User: A lone lysine sits among the residues that a nanobody is modelled to contact on this target, a phosphoribosyltransferase domain-containing protein from Bacillota.

Target: MAKRFYELTVAGCARTLPIINLNDTLAIAGFVMLGDVELCEKCAHELAKKIPADTEIIMTAETKGIPLAAELARQIGMPYYITARKSVKAYMEDPIWVEDESITTMGKQRLYLMNTDIERIKGRRVLLLDDVISTGGSMTALRNLAAKAGGHVIGQAAVLAEGDAVRREDIIFLAELPLFAAE

Starting nanobody: EVQLVESGGGLVQPGGSLRLSCAASGFTSSILVMGWFRQAPGQEREFVALIIRSDGMTDYEDSAKGRFTISRDNAKNTVYLQMNSLKPEDTGVYFCAASVRLDNRDSVKQYWGQGTQVTVSS

Predicted structure:
Amino acid sequence: MAKRFYELTVAGCARTLPIINLNDTLAIAGFVMLGDVELCEKCAHELAKKIPADTEIIMTAETKGIPLAAELARQIGMPYYITARKSVKAYMEDPIWVEDESITTMGKQRLYLMNTDIERIKGRRVLLLDDVISTGGSMTALRNLAAKAGGHVIGQAAVLAEGDAVRREDIIFLAELPLFAAE
Amino acid sequence: EVQLVESGGGLVQPGGSLRLSCAASGFTSSILVMGWFRQAPGQEREFVALIIRSDGMTDYEDSAKGRFTISRDNAKNTVYLQMNSLKPEDTGVYFCAASVRLDNRDSVKQYWGQGTQVTVSS
């Protein structure tokens, strides 16, 4: 069987994405920003035009959103951005956390912030950022964690909205990504 | 508790029609796709039809095309399979399946109902 591909254009970048069967009914287009310098730079540039102008801090979760968050922060002149972690690290002091209610192969998942992250978030207008938003609740844990740290979430942004997320009016995105039938 | 509950099966004569329903409940993550599979005695379970929740895109196995129609009610997390022009070859247990996204966007978990019997016979 020949591989299937989806042709995506986003931020003026054309990319050919493999369509990958996940099971006997569902396939996805494999979107990978990791390592793609041009795509990351151009997507950050277009997002900078669309996000709230009064954004004070960018917050993402590890790992796929990190390069985009770093590049967007650099372009809009922010000296820091926040990365929620999926585990506690030895160097973390006084972490706070929330339960991520997403289904995992390993049970429930947590997102953590350490004290220096909390200090940077407290009282500030927070933009939540990811490379793809694929479900209605996909950034809920991140939003809850920002609120627990005392931040004011003023927006959610991604490069792509996938599936049901394309109809959300509370997110900013640059392009749509369909779901596919498995072959 | 996650459940898929099928209904609408029964005994019908060749050429007849049935409408199957599958109601999903207890899901904490969004369902991405729902579909129908069928299994005749002694046979492997085979794909019949699917519908993508987000945009309503459908796919059918070849013998179902033109006779079966899958549809959805996203507010109720329910899918329907309208089966027309039924043939004895359509006899089997019809299972509903639903796939949800795991926290890794590259993986899904598929859930199955207990099935509803469809018998097409004179």

Numbering runs sequentially along each chain. How should I read the variants?

Reply: Each is built on the incumbent, the best design so far, and compared with it. All structures and binding effects are computed from a model's assessment of the interface, not measured.

User: What do Leu32Ile in CDR1 and Ser99Arg in CDR3 do?

Reply: They are predicted to diminish binding greatly, so the start remains the incumbent. There, binder Leu32 rests against target Leu26 and Leu179, while binder Ser99 hydrogen-bonds to target Asn23. The variant cannot be placed reliably. Arginine may be too long for the serine's space, but isoleucine's different branching could also matter.

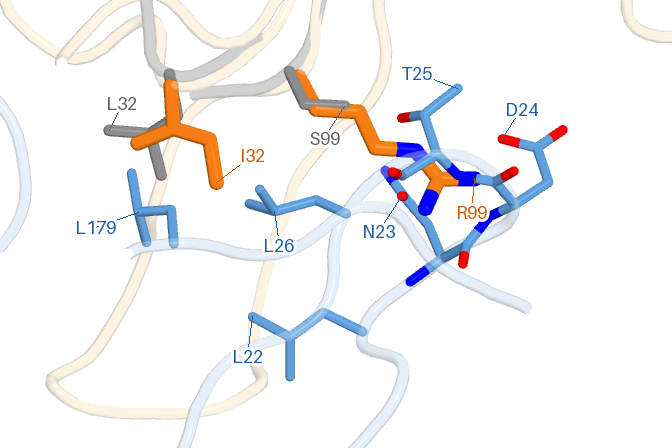
Ser99Arg and Leu32Ile overlaid on the earlier pose near target Asn23, Leu26 and Leu179, with old side chains gray, new ones orange and target residues blue. Here and below, any dashes link polar atoms that lie close in one sampled model; only those that persist from model to model count as bonds in the text.

User: What about Ser29Asp in CDR1 with Val108Ala in CDR3?

Reply: Computed binding goes up, and this becomes the incumbent. Binder Ser29 only grazes target Ser102 and Ile103, and aspartate makes no lasting contact. Binder Ala108 keeps valine's contact with target Leu22 but gives up Asn23. Binder Gln110 gains contacts with target Asn23 and the Asp24 backbone, and binder Phe27 reaches target Ile103, although binder Ile52 and Met57 lose packing. The smaller alanine may let CDR3 settle closer, but neither mutation is tested alone.

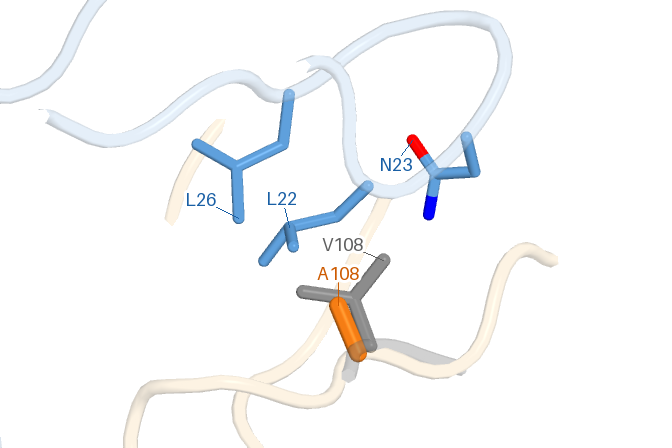
Val108Ala beside target Leu22, Asn23 and Leu26.

User: How do Leu50Tyr and Arg53Lys, both in CDR2, fare?

Reply: This variant is predicted to bind far more weakly and is dropped. Lysine preserves arginine's salt bridge to target Asp164. Binder Leu50 touches target Thr25 and Ala181, whereas tyrosine retains only Ala181. That makes a poorly fitting ring the likelier cause, without clearing the lysine.

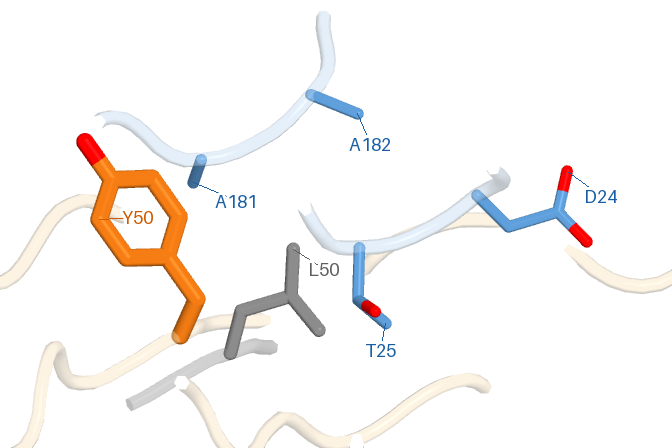
Leu50Tyr with target Asp24, Thr25, Ala181 and Ala182.

User: And Leu102Phe with Arg105Asp in CDR3?

Reply: Predicted binding is sharply reduced, so the incumbent stays. Binder Arg105 lies against target Val132, hydrogen-bonds to the Ala29 backbone and forms a salt bridge with Glu162. Aspartate finds other hydrogen bonds but sits near target Asp130, a like charge. Phenylalanine leaves leucine's partners, target Ile103 to Thr105, for Thr135, and the whole pose shifts. Reversing a charge among acidic neighbours plausibly hurts, though the ring may contribute.

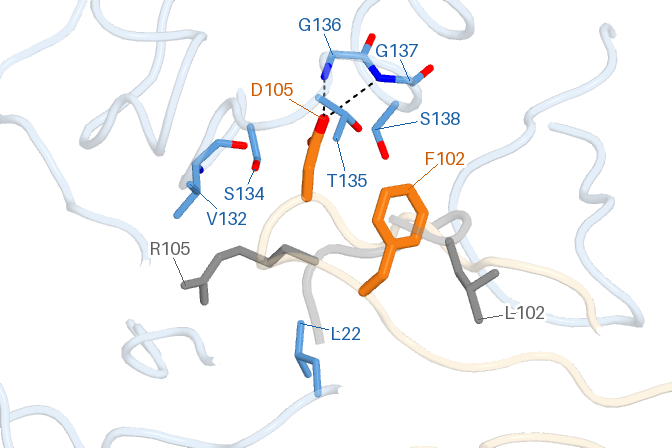
Arg105Asp and Leu102Phe near target Val132, Ser134, Thr135 and Gly136.

User: What happens with Val33Ala in CDR1 and Arg101Phe in CDR3?

Reply: Predicted binding is essentially unchanged, and the pair is not adopted. Binder Arg101 hydrogen-bonds to target Ser134 and pairs with Glu162. Phenylalanine instead nestles among target Leu22, Leu26, Ile28 and Leu179, a hydrophobic patch suited to a ring. Alanine, meanwhile, loses most of valine's packing against target Thr25 and Leu26. A gain and a loss may be cancelling.

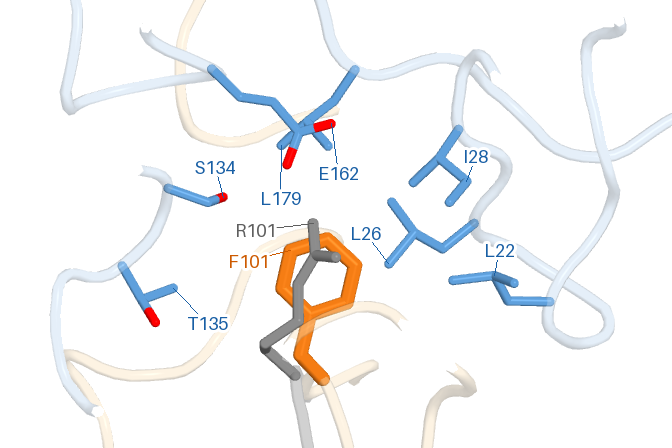
Arg101Phe among target Leu22, Leu26, Ile28, Glu162 and Leu179.

User: What do Ser107Thr and Gln110Asp in CDR3 give?

Reply: Computed binding goes down steeply, and neither is kept. Binder Ser107 merely brushes target Leu22, but binder Gln110 hydrogen-bonds to the backbones and side chains of target Asp24 and Thr25. No dependable pose emerges for the variant. Aspartate is shorter, lacks the amide's hydrogen-bond donor and could repel target Asp24, so it is the stronger suspect.

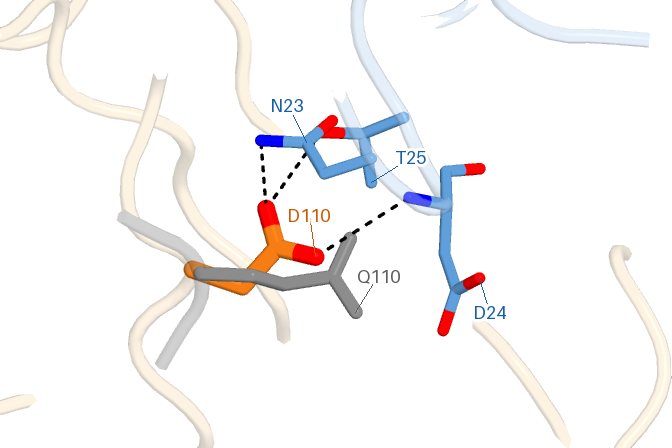
Gln110Asp beside target Asn23, Asp24 and Thr25.

User: How about Leu50Phe and Asp59Ala in CDR2?

Reply: They are predicted to diminish binding severely, leaving the incumbent in place. Phenylalanine keeps leucine's contacts with target Thr25 and Ala181 and adds Asp24. Binder position 59 hardly reaches the target with either side chain. Farther away, binder Leu102 loses target Ile103, while binder Ile52 gains target Leu179. These contacts do not readily explain so large a drop.

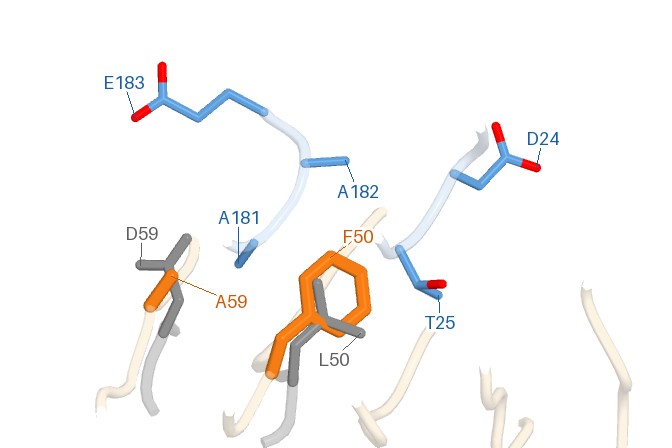
Leu50Phe and Asp59Ala near target Asp24, Thr25, Ala181 and Glu183.

User: And Ser30Lys in CDR1 with Ser107Met in CDR3?

Reply: Computed binding stays about level, so both serines remain. Lysine reaches target Ile103, where serine has no persistent contact, and methionine skims target Leu22 just as serine does. Both positions seem peripheral enough to accept longer side chains.

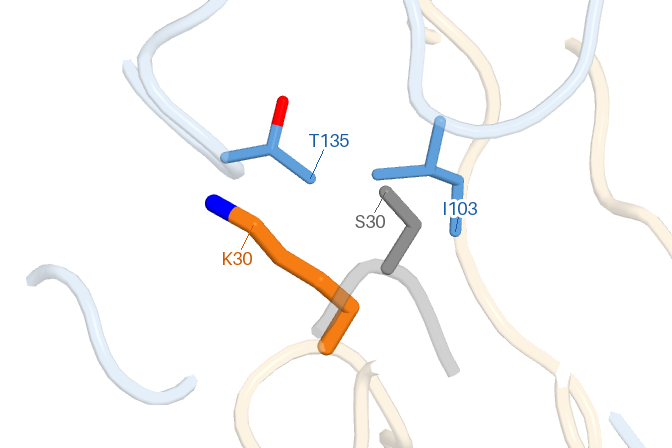
Ser30Lys with target Ile103 and Thr135.

User: What comes of Leu50Asp in CDR2 and Leu102His in CDR3?

Reply: The variant is predicted to bind much more weakly and is discarded. Its placement is too uncertain to read new contacts. Both leucines supply nonpolar packing, one against target Thr25 and Ala181, the other along target Ile103 to Thr105. Polar replacements may be costly to bury, but their separate effects are unknown.

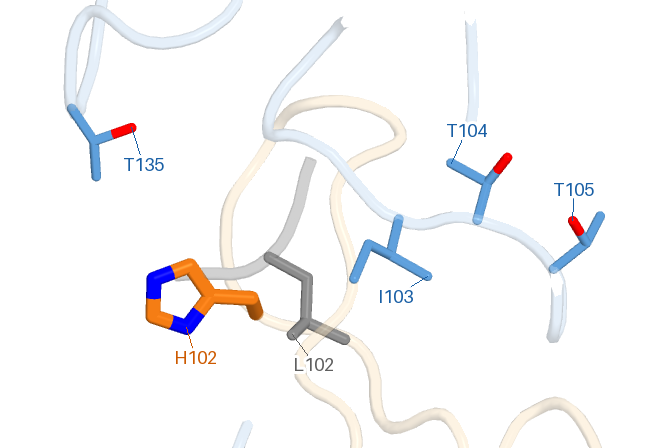
Leu102His near target Ile103, Thr104, Thr105 and Thr135.

User: What about Met57Ser in CDR2 with Arg101Phe in CDR3?

Reply: This pair is predicted to boost binding, making a new incumbent. Phenylalanine again trades arginine's polar contacts for target Leu22, Leu26, Ile28 and Leu179. Neither methionine nor serine at binder position 57 holds a steady contact. Binder Ile52 regains target Leu179, while binder Leu102 loses target Ile103. Covering the hydrophobic patch probably helps, with Val33Ala masking that benefit earlier, although an indirect contribution from Met57Ser remains possible.

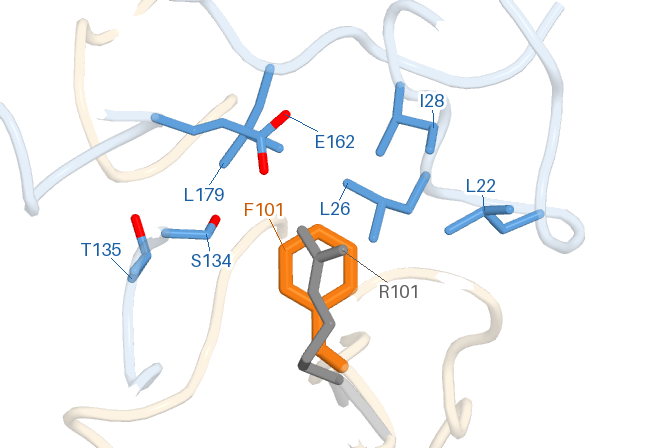
Arg101Phe with target Leu22, Leu26, Ile28, Ser134, Glu162 and Leu179.

User: How do Val33Ala in CDR1 and Phe101Val in CDR3 compare?

Reply: Predicted binding is greatly reduced, so both are rejected. Of the patch that phenylalanine covers, valine reaches only target Leu22. Alanine loses target Thr25 and scarcely meets Leu26. Shrinking both side chains probably leaves this surface poorly filled.

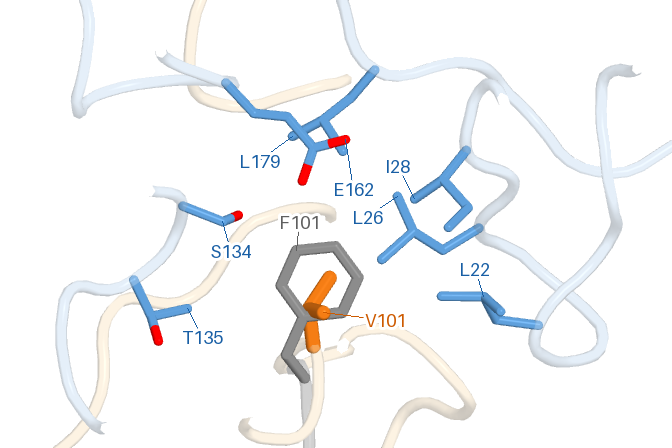
Phe101Val among target Leu22, Leu26, Ile28 and Leu179.

User: What do Ser54Pro in CDR2 and Leu102Ile in CDR3 do?

Reply: Computed binding barely moves, and the incumbent stands. Proline retains serine's packing against target Gly163 and Asp164 and its backbone hydrogen bond to Arg167, while adding Leu179. Isoleucine touches target Ile103 in place of Thr104. The new side chains seem compatible with these surfaces, without a net advantage.

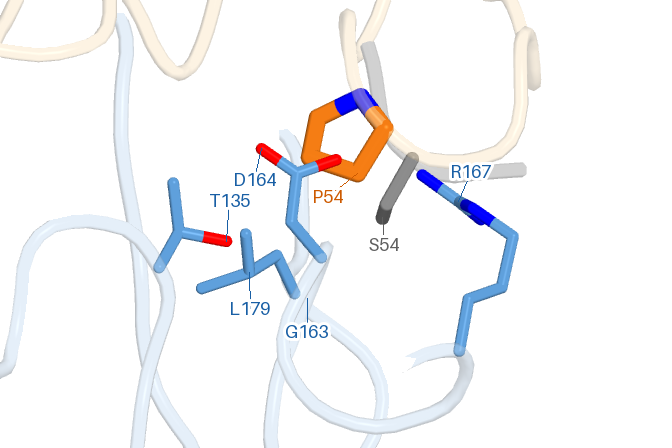
Ser54Pro beside target Gly163, Asp164, Arg167 and Leu179.

User: And Leu50Tyr in CDR2 with Gln110Phe in CDR3?

Reply: Together they are predicted to diminish binding drastically, and neither carries forward. The model offers no trustworthy pose. Phenylalanine cannot reproduce glutamine's side-chain hydrogen bonds with target Asp24 and Thr25, and tyrosine may fit poorly between target Thr25 and Ala181. Either could be responsible.

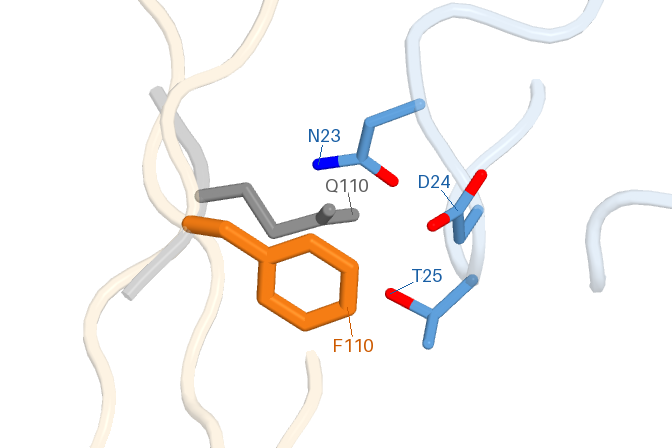
Gln110Phe near target Asn23, Asp24 and Thr25.

User: What happens with Ser54Glu in CDR2 and Asn104Tyr in CDR3?

Reply: Computed binding goes down, so the incumbent is retained. Glutamate keeps serine's contacts and adds a salt bridge to target Arg167, but it also approaches the negative Asp164. Binder Asn104 has a backbone hydrogen bond to target Lys64, the site's lone lysine, and tyrosine loses it. Repulsion, the missing bond or both may outweigh the new bridge.

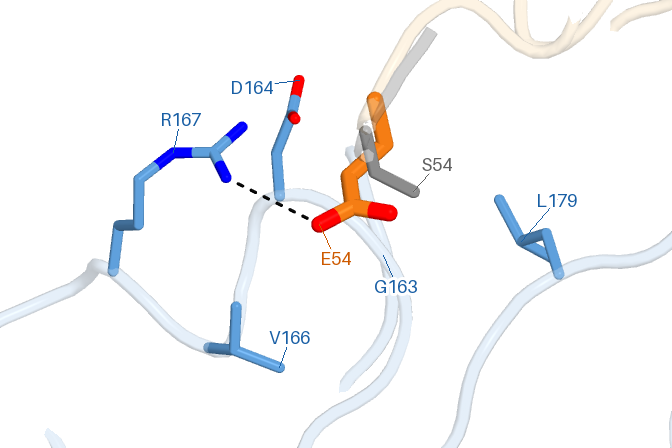
Ser54Glu with target Gly163, Asp164 and Arg167.

User: How about Phe27Asp in CDR1 and Leu102Val in CDR3?

Reply: Predicted binding is roughly unchanged, and the pair is left out. Aspartate gives up phenylalanine's contact with target Ile103, while valine touches both Ile103 and Thr104. Binder Asp103 also gains hydrogen bonds to that target loop. The ring may be dispensable, or these additions may compensate.

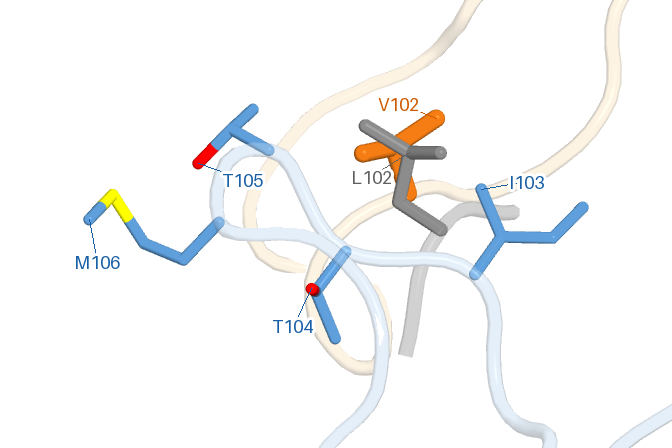
Leu102Val beside target Ile103, Thr104, Thr105 and Met106.

User: Which design ranks highest overall?

Reply: The one carrying Ser29Asp, Met57Ser, Arg101Phe and Val108Ala. It is predicted to bind far more tightly than the start, with a confidently modelled interface.

Its sequence: EVQLVESGGGLVQPGGSLRLSCAASGFTDSILVMGWFRQAPGQEREFVALIIRSDGSTDYEDSAKGRFTISRDNAKNTVYLQMNSLKPEDTGVYFCAASVFLDNRDSAKQYWGQGTQVTVSS

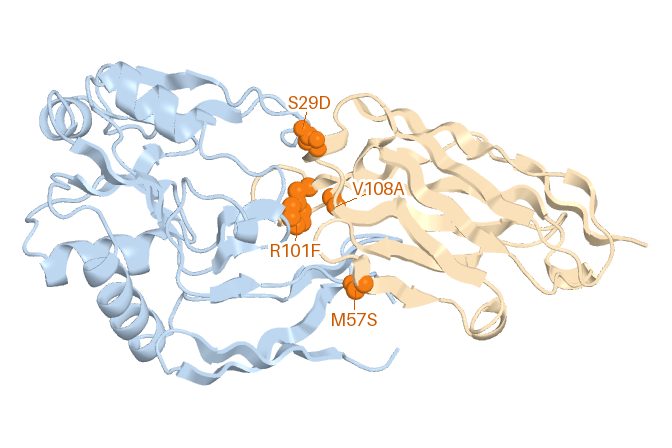
The whole final complex, with the target pale blue, the binder pale orange and side chains that differ from the start as orange spheres.

User: What does this target want from a binder?

Reply: The predictions favor a hydrophobic centre ringed by matched polar contacts, though paired mutations leave individual roles inferred. At the centre, they favor an aromatic side chain at binder position 101 over target Leu22, Leu26, Ile28 and Leu179, supported by the binder's aliphatic Leu32, Val33 and Leu50.

Around it, they favor binder Gln110 and a small Ser99 hydrogen-bonding to the target's Asn23 to Thr25 loop, with a small residue at binder position 108. Binder Arg53, Arg105 and Asp106 offer opposite charges to target Asp164, Glu162 and Lys64, respectively. Binder position 102 appears to accept leucine, isoleucine or valine, and position 54 serine or proline.

They disfavor variants with a ring or an acid at binder position 50 or 110, arginine at 99, an acid at 54 or 105, a ring at 102, or smaller side chains at 33 and 101 together.